# Substitutions in a minibinder against flagellar protein FliO/FliZ

The target was the flagellar protein FliO/FliZ from Oceanospirillales.

Target sequence, possibly a single domain: MGSFQWFIVALIVMAGLGYWNYQRIDGQRKQLVSAGFQISDDLKGNPGLLVSTSQRQVAVLVPSGYLRLSFDQLKDAEIRFRSGAEVETDFRIALLLEGAPVPEVEIRYSNEHTVEIALKKLQQLTGL

Starting minibinder: SLAESIRAFLEFVYEKGGKEALELALFPIIDAYDLFEENGEVDEEVEEFFIEFVKQFNKLEEEFSND

In silico complex, binder last:
Amino acid sequence: MGSFQWFIVALIVMAGLGYWNYQRIDGQRKQLVSAGFQISDDLKGNPGLLVSTSQRQVAVLVPSGYLRLSFDQLKDAEIRFRSGAEVETDFRIALLLEGAPVPEVEIRYSNEHTVEIALKKLQQLTGL
Amino acid sequence: SLAESIRAFLEFVYEKGGKEALELALFPIIDAYDLFEENGEVDEEVEEFFIEFVKQFNKLEEEFSND
């Protein structure tokens, strides 16, 4: 069995885990809204990135829960990606945080265009 | 060809689940590639598949983003 066949096996496993995590994240979105988060903008991504301009908060949705942050806890946001030989991949926003349980979080996007739109919108909404 | 097969798969994903499903199809490919790269198991066939997948994905996304 060659390396490619094992890659396909790994891909199937990763897809199954990804589907499972997607279902759990949807549940976290519902819990966040039930807790009173007023979504003004859904910046999507993986994990999910939500904004409430009325409450001046953002939320990051992960399978195990959510991280609810005030705009004041957002110190910076930048785009990161993997630079390969022929393609650039793994575009993500890195949110640099202050006074939070973690120093930063990352939100994955599918391509450069999508991540650039999301970052621009985040900056417009939060004042970064 | 590999390009045609990948394109057909991505179009099927888009037809069945829309843009959201198409975007989610990319992350498992990246994660599997990262796992193989970390273990030194990326060979020519795996690398060719990964590069072609990303190229076809980007092409399809550009085509559907022209609204």

Every structure and binding outcome here was predicted by computation, and none was measured.

## Design 1: Glu20Leu/Phe27Tyr/Phe36Ile/Val54Thr

Predicted affinity fell sharply with Glu20Leu/Phe27Tyr/Phe36Ile/Val54Thr, so the starting sequence remained the working design. The binder's Glu20 had hydrogen-bonded to target Tyr22, which a leucine side chain cannot do. Its Phe27 had rested against target Asn46, Arg108 and Tyr109, and its Phe36 against target Trp6 and Phe7. The new complex could not be modelled reliably, leaving the cause uncertain.

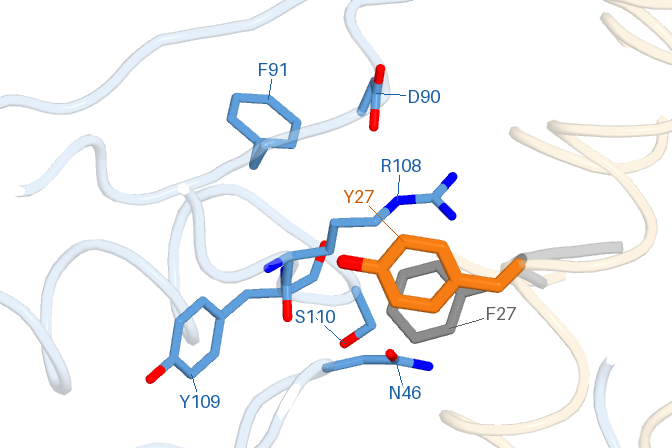
Phe27Tyr overlaid on the earlier pose, with the old side chain gray, the new one orange and target residues, including Asn46, Arg108 and Tyr109, blue. Dashes in these pictures mark polar contacts in a single prediction; the description keeps to bonds found in a majority of the models.

## Design 2: Asp34Thr/Glu37Ile/Asp43Ser/Glu45Arg

The Asp34Thr/Glu37Ile/Asp43Ser/Glu45Arg design was predicted to bind worse and was dropped. Asp34 and Glu37, on the binder's second helix, had formed salt bridges with target Arg82. Neutralizing both may have left that arginine without a partner, though no dependable structure emerged to confirm it.

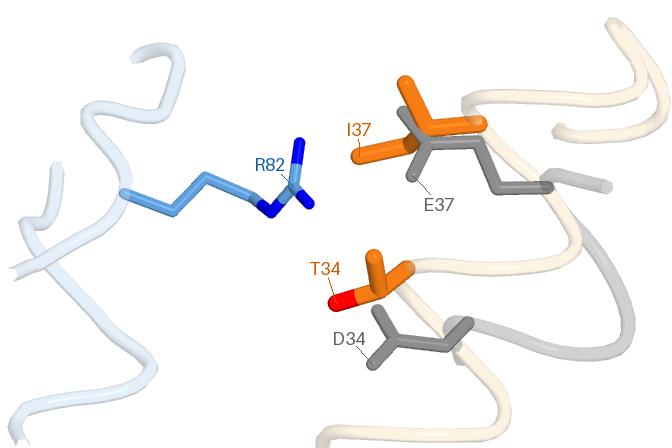
Asp34Thr/Glu37Ile beside target Arg82.

## Design 3: Pro28Leu/Ile30Lys/Asp31Met/Phe49Val

Pro28Leu/Ile30Lys/Asp31Met/Phe49Val had a strongly negative predicted effect and was discarded. Methionine could not replace binder Asp31's salt bridge to target Arg108, and valine offered less surface than binder Phe49 had laid against target Phe4 and Phe7. Either could have mattered, but the binder's placement was uncertain.

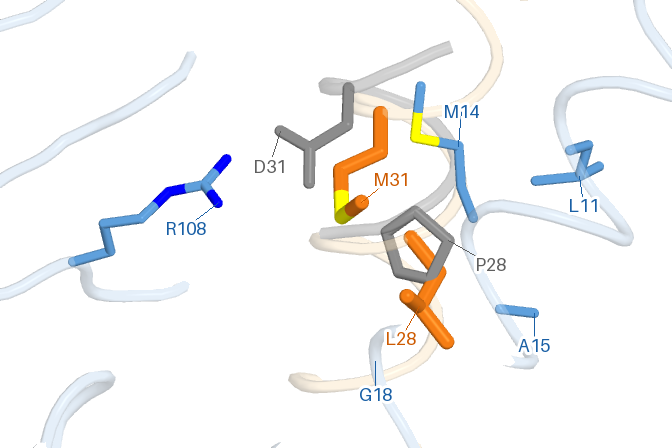
Pro28Leu/Asp31Met overlaid on the earlier pose, near target Met14, Ala15 and Arg108.

## Design 4: Pro28Ser

With Pro28Ser alone, computed binding went up greatly, and this became the working design. Like proline, serine sat against Met14 and Ala15 on the target's helix, but it also hydrogen-bonded to the Ala15 backbone. Binder Leu24 gained contact with target Gly18 and Tyr19, and binder Ile29 with target Phe7, although binder Glu20 lost its bond to target Tyr22.

Proline lacks the backbone amide hydrogen that helices rely on. The gain may therefore have reflected a more relaxed second helix as well as the new bond.

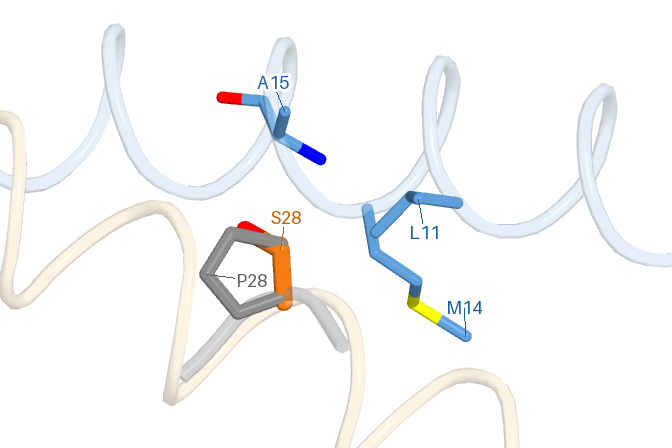
Pro28Ser with target Leu11, Met14 and Ala15.

## Design 5: Ile29Leu/Asp34Lys/Phe50Tyr/Ile51Val

Predicted affinity rose with Ile29Leu/Asp34Lys/Phe50Tyr/Ile51Val, and all were carried forward. Binder Asp34 had paired with target Arg82 while sitting near the similarly charged Asp90. Lysine paired with Asp90 instead, plausibly turning repulsion into attraction. On the binder's third helix, Tyr50 hydrogen-bonded to target Thr89, and Val51 reached target Val87 as well as Glu86. Binder Leu29 kept target Phe7 but gave up Leu11, which binder Phe49 picked up. No substitution could be credited alone.

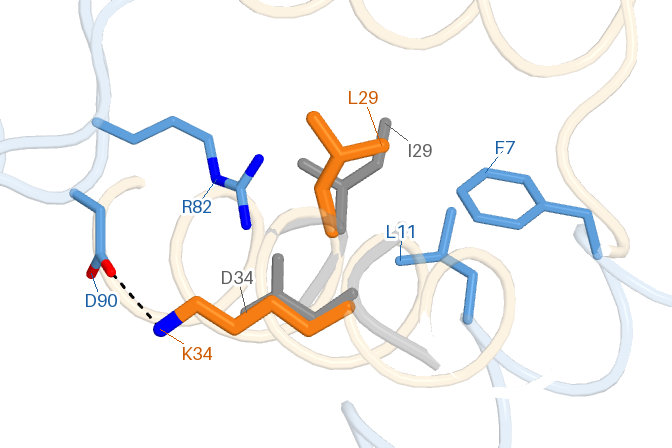
Asp34Lys/Ile29Leu with target Phe7, Leu11, Arg82 and Asp90.

## Design 6: Asp31Phe/Glu45Leu/Lys55Phe/Phe57Thr

Asp31Phe/Glu45Leu/Lys55Phe/Phe57Thr sent computed binding far down and was not kept. Binder Asp31 and Lys55 had formed salt bridges with target Arg108 and Glu86, respectively. Phenylalanine offers neither charge, a possible explanation that could not be checked without a trustworthy model of the complex.

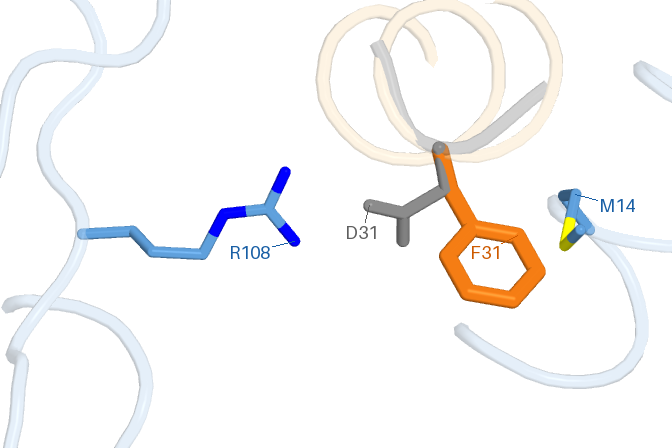
Asp31Phe overlaid on the earlier pose, with target Met14 and Arg108.

## Design 7: Leu24Met/Glu45Ile/Val46Phe/Phe49Ile

The predicted effect of Leu24Met/Glu45Ile/Val46Phe/Phe49Ile was strongly negative, so the working design stood. Binder positions 45 and 46 lost target Phe4, position 49 lost target Ile8 and Leu11, and position 24 lost target Tyr19. Binder Ser28's bond to target Ala15 also disappeared, while binder Leu2 and Phe9 newly met the target helix. The substitutions seemed to have shifted the fit, suggesting that shape mattered even among hydrophobic residues.

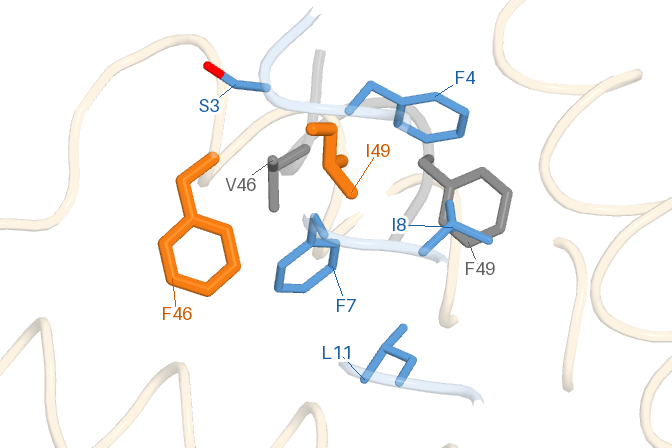
Phe49Ile/Val46Phe near target Phe4, Phe7, Ile8 and Leu11.

## Design 8: Ser28Trp/Tyr33Ile/Glu37Trp/Lys55Arg

Ser28Trp/Tyr33Ile/Glu37Trp/Lys55Arg was predicted to bind much worse and was set aside. No reliable arrangement was found, but tryptophan may have been too bulky where binder Ser28 had approached target Ala15. The binder also gave up the ring facing target Phe7 at position 33 and the charge facing target Arg82 at position 37.

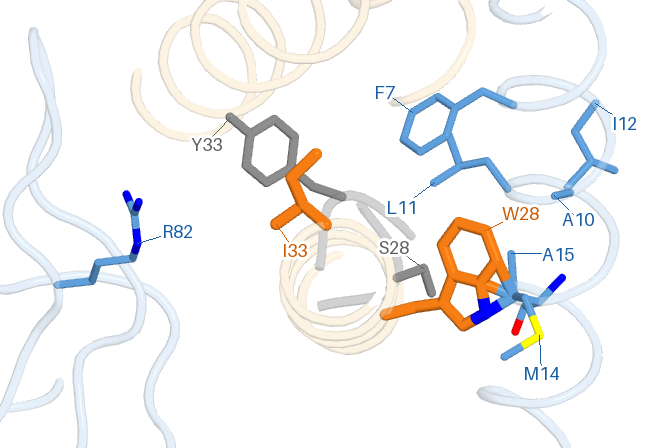
Ser28Trp/Tyr33Ile near target Phe7, Leu11, Met14 and Ala15.

## Design 9: Ser28Thr/Lys34Val/Asp43Thr/Tyr50Arg

Under Ser28Thr/Lys34Val/Asp43Thr/Tyr50Arg, predicted affinity fell steeply, and nothing was retained. Despite its hydroxyl, binder Thr28 lay against target Leu11, Met14 and Ala15 without making serine's hydrogen bond. Binder Val34 lost the salt bridge to target Asp90, and binder Arg50 the bond to target Thr89. These polar losses probably added up.

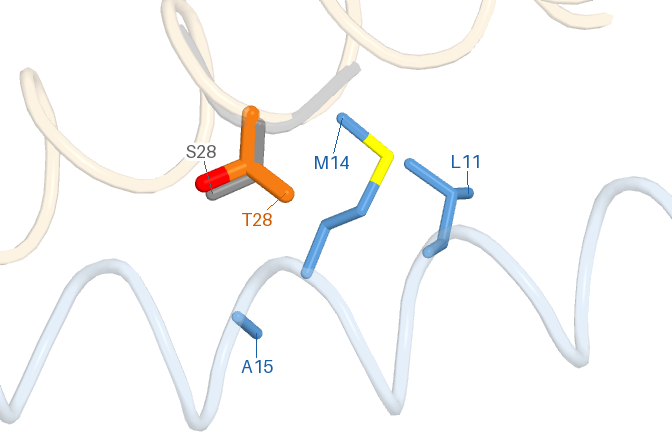
Ser28Thr with target Leu11, Met14 and Ala15.

## Design 10: Glu41Leu

Glu41Leu left computed binding essentially unchanged, and the working design stayed as it was. This binder loop residue bonded to target Ser3 through its backbone both before and after, which likely explained the tolerance for a very different side chain.

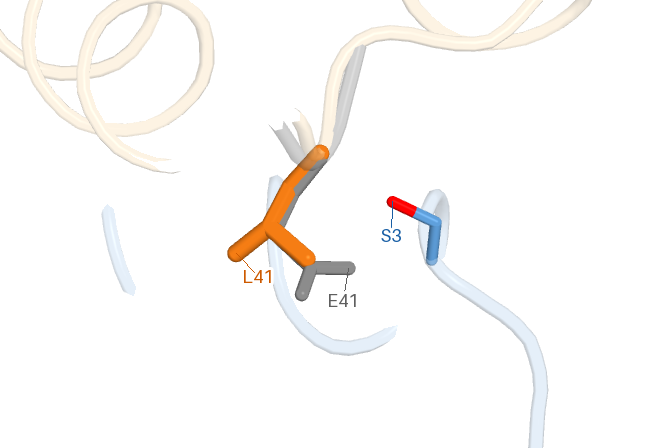
Glu41Leu beside target Ser3.

## Design 11: Leu26Asn/Glu41Leu/Leu60Val/Glu61Asp

Leu26Asn/Glu41Leu/Leu60Val/Glu61Asp was predicted to bind better and became the working design. Where binder Leu26 had only leaned on target Ser110, asparagine hydrogen-bonded to that loop residue's backbone. Binder Glu23 left Ser110 and bonded to target Tyr22. The binder's Leu41 and Asp61 preserved bonds to target Ser3 and Asn111, while its Val60 made no lasting contact. Asn26 was thus a plausible contributor, though it was not tested alone.

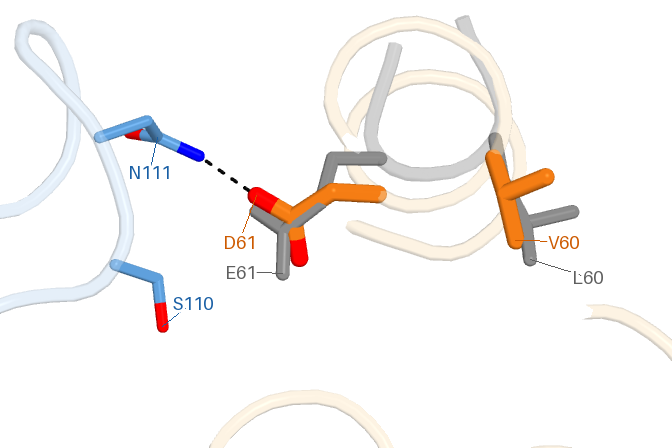
Glu61Asp/Leu60Val with target Ser110 and Asn111.

## Design 12: Asn39Leu/Asp61Asn/Glu62Ala/Asp67Gln

Predicted affinity held about level with Asn39Leu/Asp61Asn/Glu62Ala/Asp67Gln, which was not adopted. Binder positions 39 and 62 had no persistent target partner. Binder positions 26, 61 and 67 lost hydrogen bonds to target Ser110, Asn111 and His113, respectively, so the contacts did not explain the neutral result.

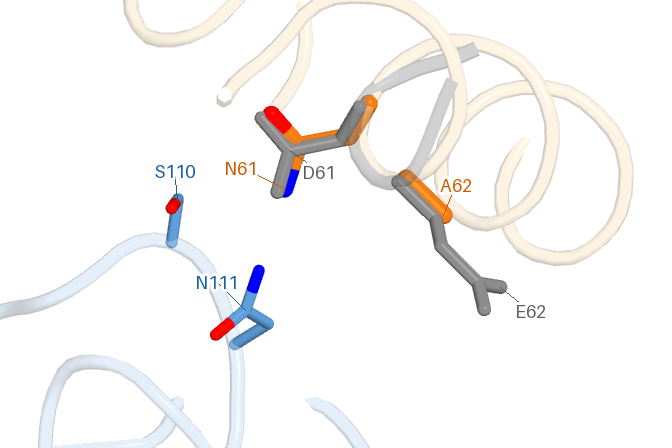
Asp61Asn/Glu62Ala with target Ser110 and Asn111.

## Design 13: Asn26Leu/Leu29Ala/Lys34Asp/Asp61Glu

Computed binding went down with Asn26Leu/Leu29Ala/Lys34Asp/Asp61Glu, and the set was dropped. Binder Asp34 regained target Arg82 but again faced the negative Asp90, and binder Leu26 lost the backbone bond to target Ser110. The binder's small Ala29 only grazed target Phe7. Together these changes apparently outweighed binder Glu61's added bond to Ser110.

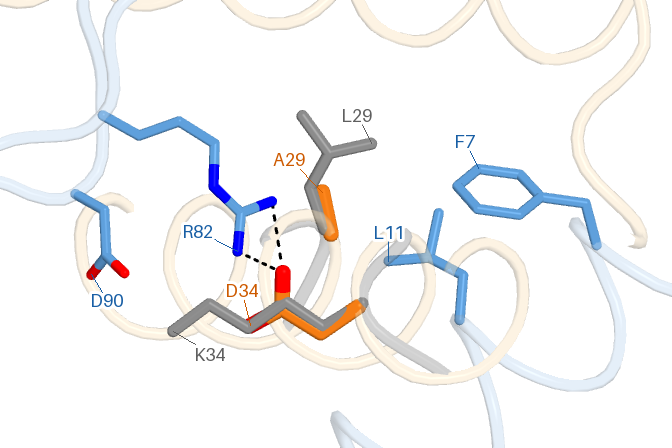
Lys34Asp/Leu29Ala with target Phe7, Leu11, Arg82 and Asp90.

## Design 14: Ala3Pro

The predicted effect of Ala3Pro was neutral, leaving the working design unaltered. Neither residue held any contact with the target. Position 3 lay in the opening turn of the binder's first helix, where proline is generally easier to accommodate than in mid-helix.

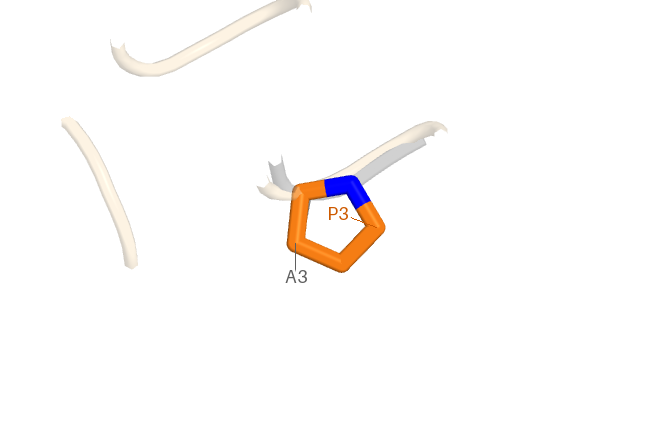
Ala3Pro, with no target residue near enough to draw.

## Design 15: Ser28Gln/Ile30Glu/Glu37Ala/Glu45Gly

With Ser28Gln/Ile30Glu/Glu37Ala/Glu45Gly, the design was predicted to bind far worse and was discarded. Binder Gln28 stayed against target Met14 and Ala15 but lacked the backbone bond. Binder Glu30 took over the salt bridge to target Arg82 from position 37, yet placed a negative charge beside target Asp90. Binder Gly45 scarcely reached target Phe4 and may also have loosened the third helix.

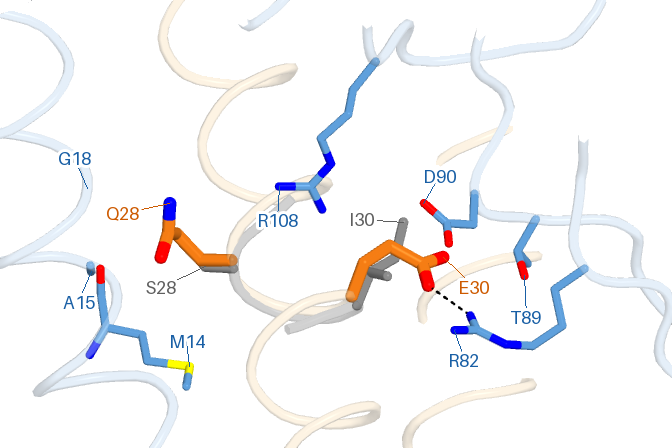
Ser28Gln/Ile30Glu near target Met14, Ala15, Arg82 and Asp90.

## Design 16: Ala3Pro/Ala21Gly/Phe36Met/Phe64Tyr

Ala3Pro/Ala21Gly/Phe36Met/Phe64Tyr had a positive predicted effect and entered the working design. Binder Met36 kept phenylalanine's contacts with target Trp6 and Phe7 and added Ser3, perhaps because its flexible chain fitted more closely. The binder's Leu24, Ile30 and Tyr50 gained target Tyr22, Thr89 and Phe7, respectively. Of the substituted residues only Met36 consistently touched the target, but the others could have acted indirectly.

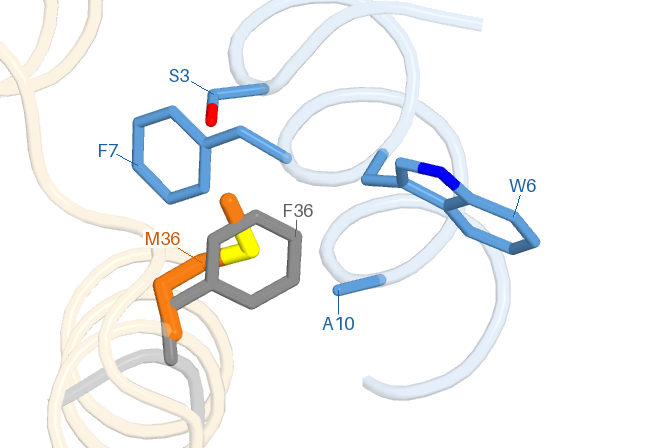
Phe36Met with target Ser3, Trp6, Phe7 and Ala10.

## Design 17: Asn26Asp/Phe27Tyr/Val46Asp/Tyr50Glu

Asn26Asp/Phe27Tyr/Val46Asp/Tyr50Glu brought a large fall in predicted affinity and was not kept. Binder Val46 and Tyr50 had both lain against target Phe7, where burying carboxylates would probably be costly. That remained an inference, since the binder could not be placed with confidence.

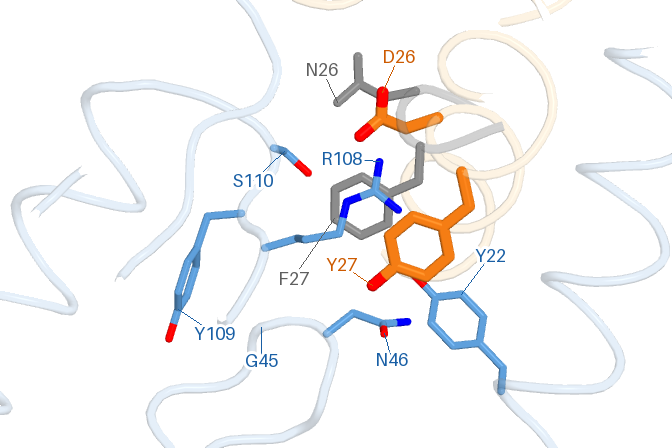
Phe27Tyr/Asn26Asp overlaid on the earlier pose, near target Asn46, Arg108, Tyr109 and Ser110.

## The final design

Design 16 was the best overall and was predicted to bind far better than the start. It combined its own substitutions with those of designs 4, 5 and 11.

Final sequence: SLPESIRAFLEFVYEKGGKEGLELANFSLIDAYKLMEENGLVDEEVEEFYVEFVKQFNKVDEEYSND

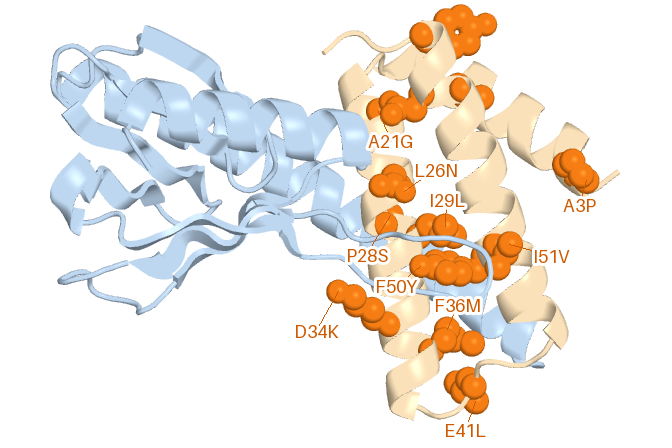
The final complex, with the target pale blue, the binder pale orange and side chains that differ from the start as orange spheres.

## What the predictions favored

The clearest preference was for serine at binder position 28, small and able to bond to the backbone of target Ala15. Along the same target helix, from Phe4 to Met14, the predictions favored hydrophobic cover from binder Leu29, Ala32, Tyr33, Leu35, Met36, Val46 and Phe49.

Against the target's loops and strand, they favored matched charges: binder Asp31, Lys34, Glu37 and Lys55 opposite target Arg108, Asp90, Arg82 and Glu86, respectively. Binder Phe27 supplied a ring against target Arg108 and Tyr109, while binder Tyr50 and Asn26 offered hydrogen bonds to target Thr89 and Ser110, although the latter bond was once lost without evident cost.

The things to avoid, inferred mostly from grouped substitutions, were proline or larger residues at binder position 28, acids beside target Asp90 or Phe7, salt bridges removed without replacement, and smaller side chains in place of binder Phe49.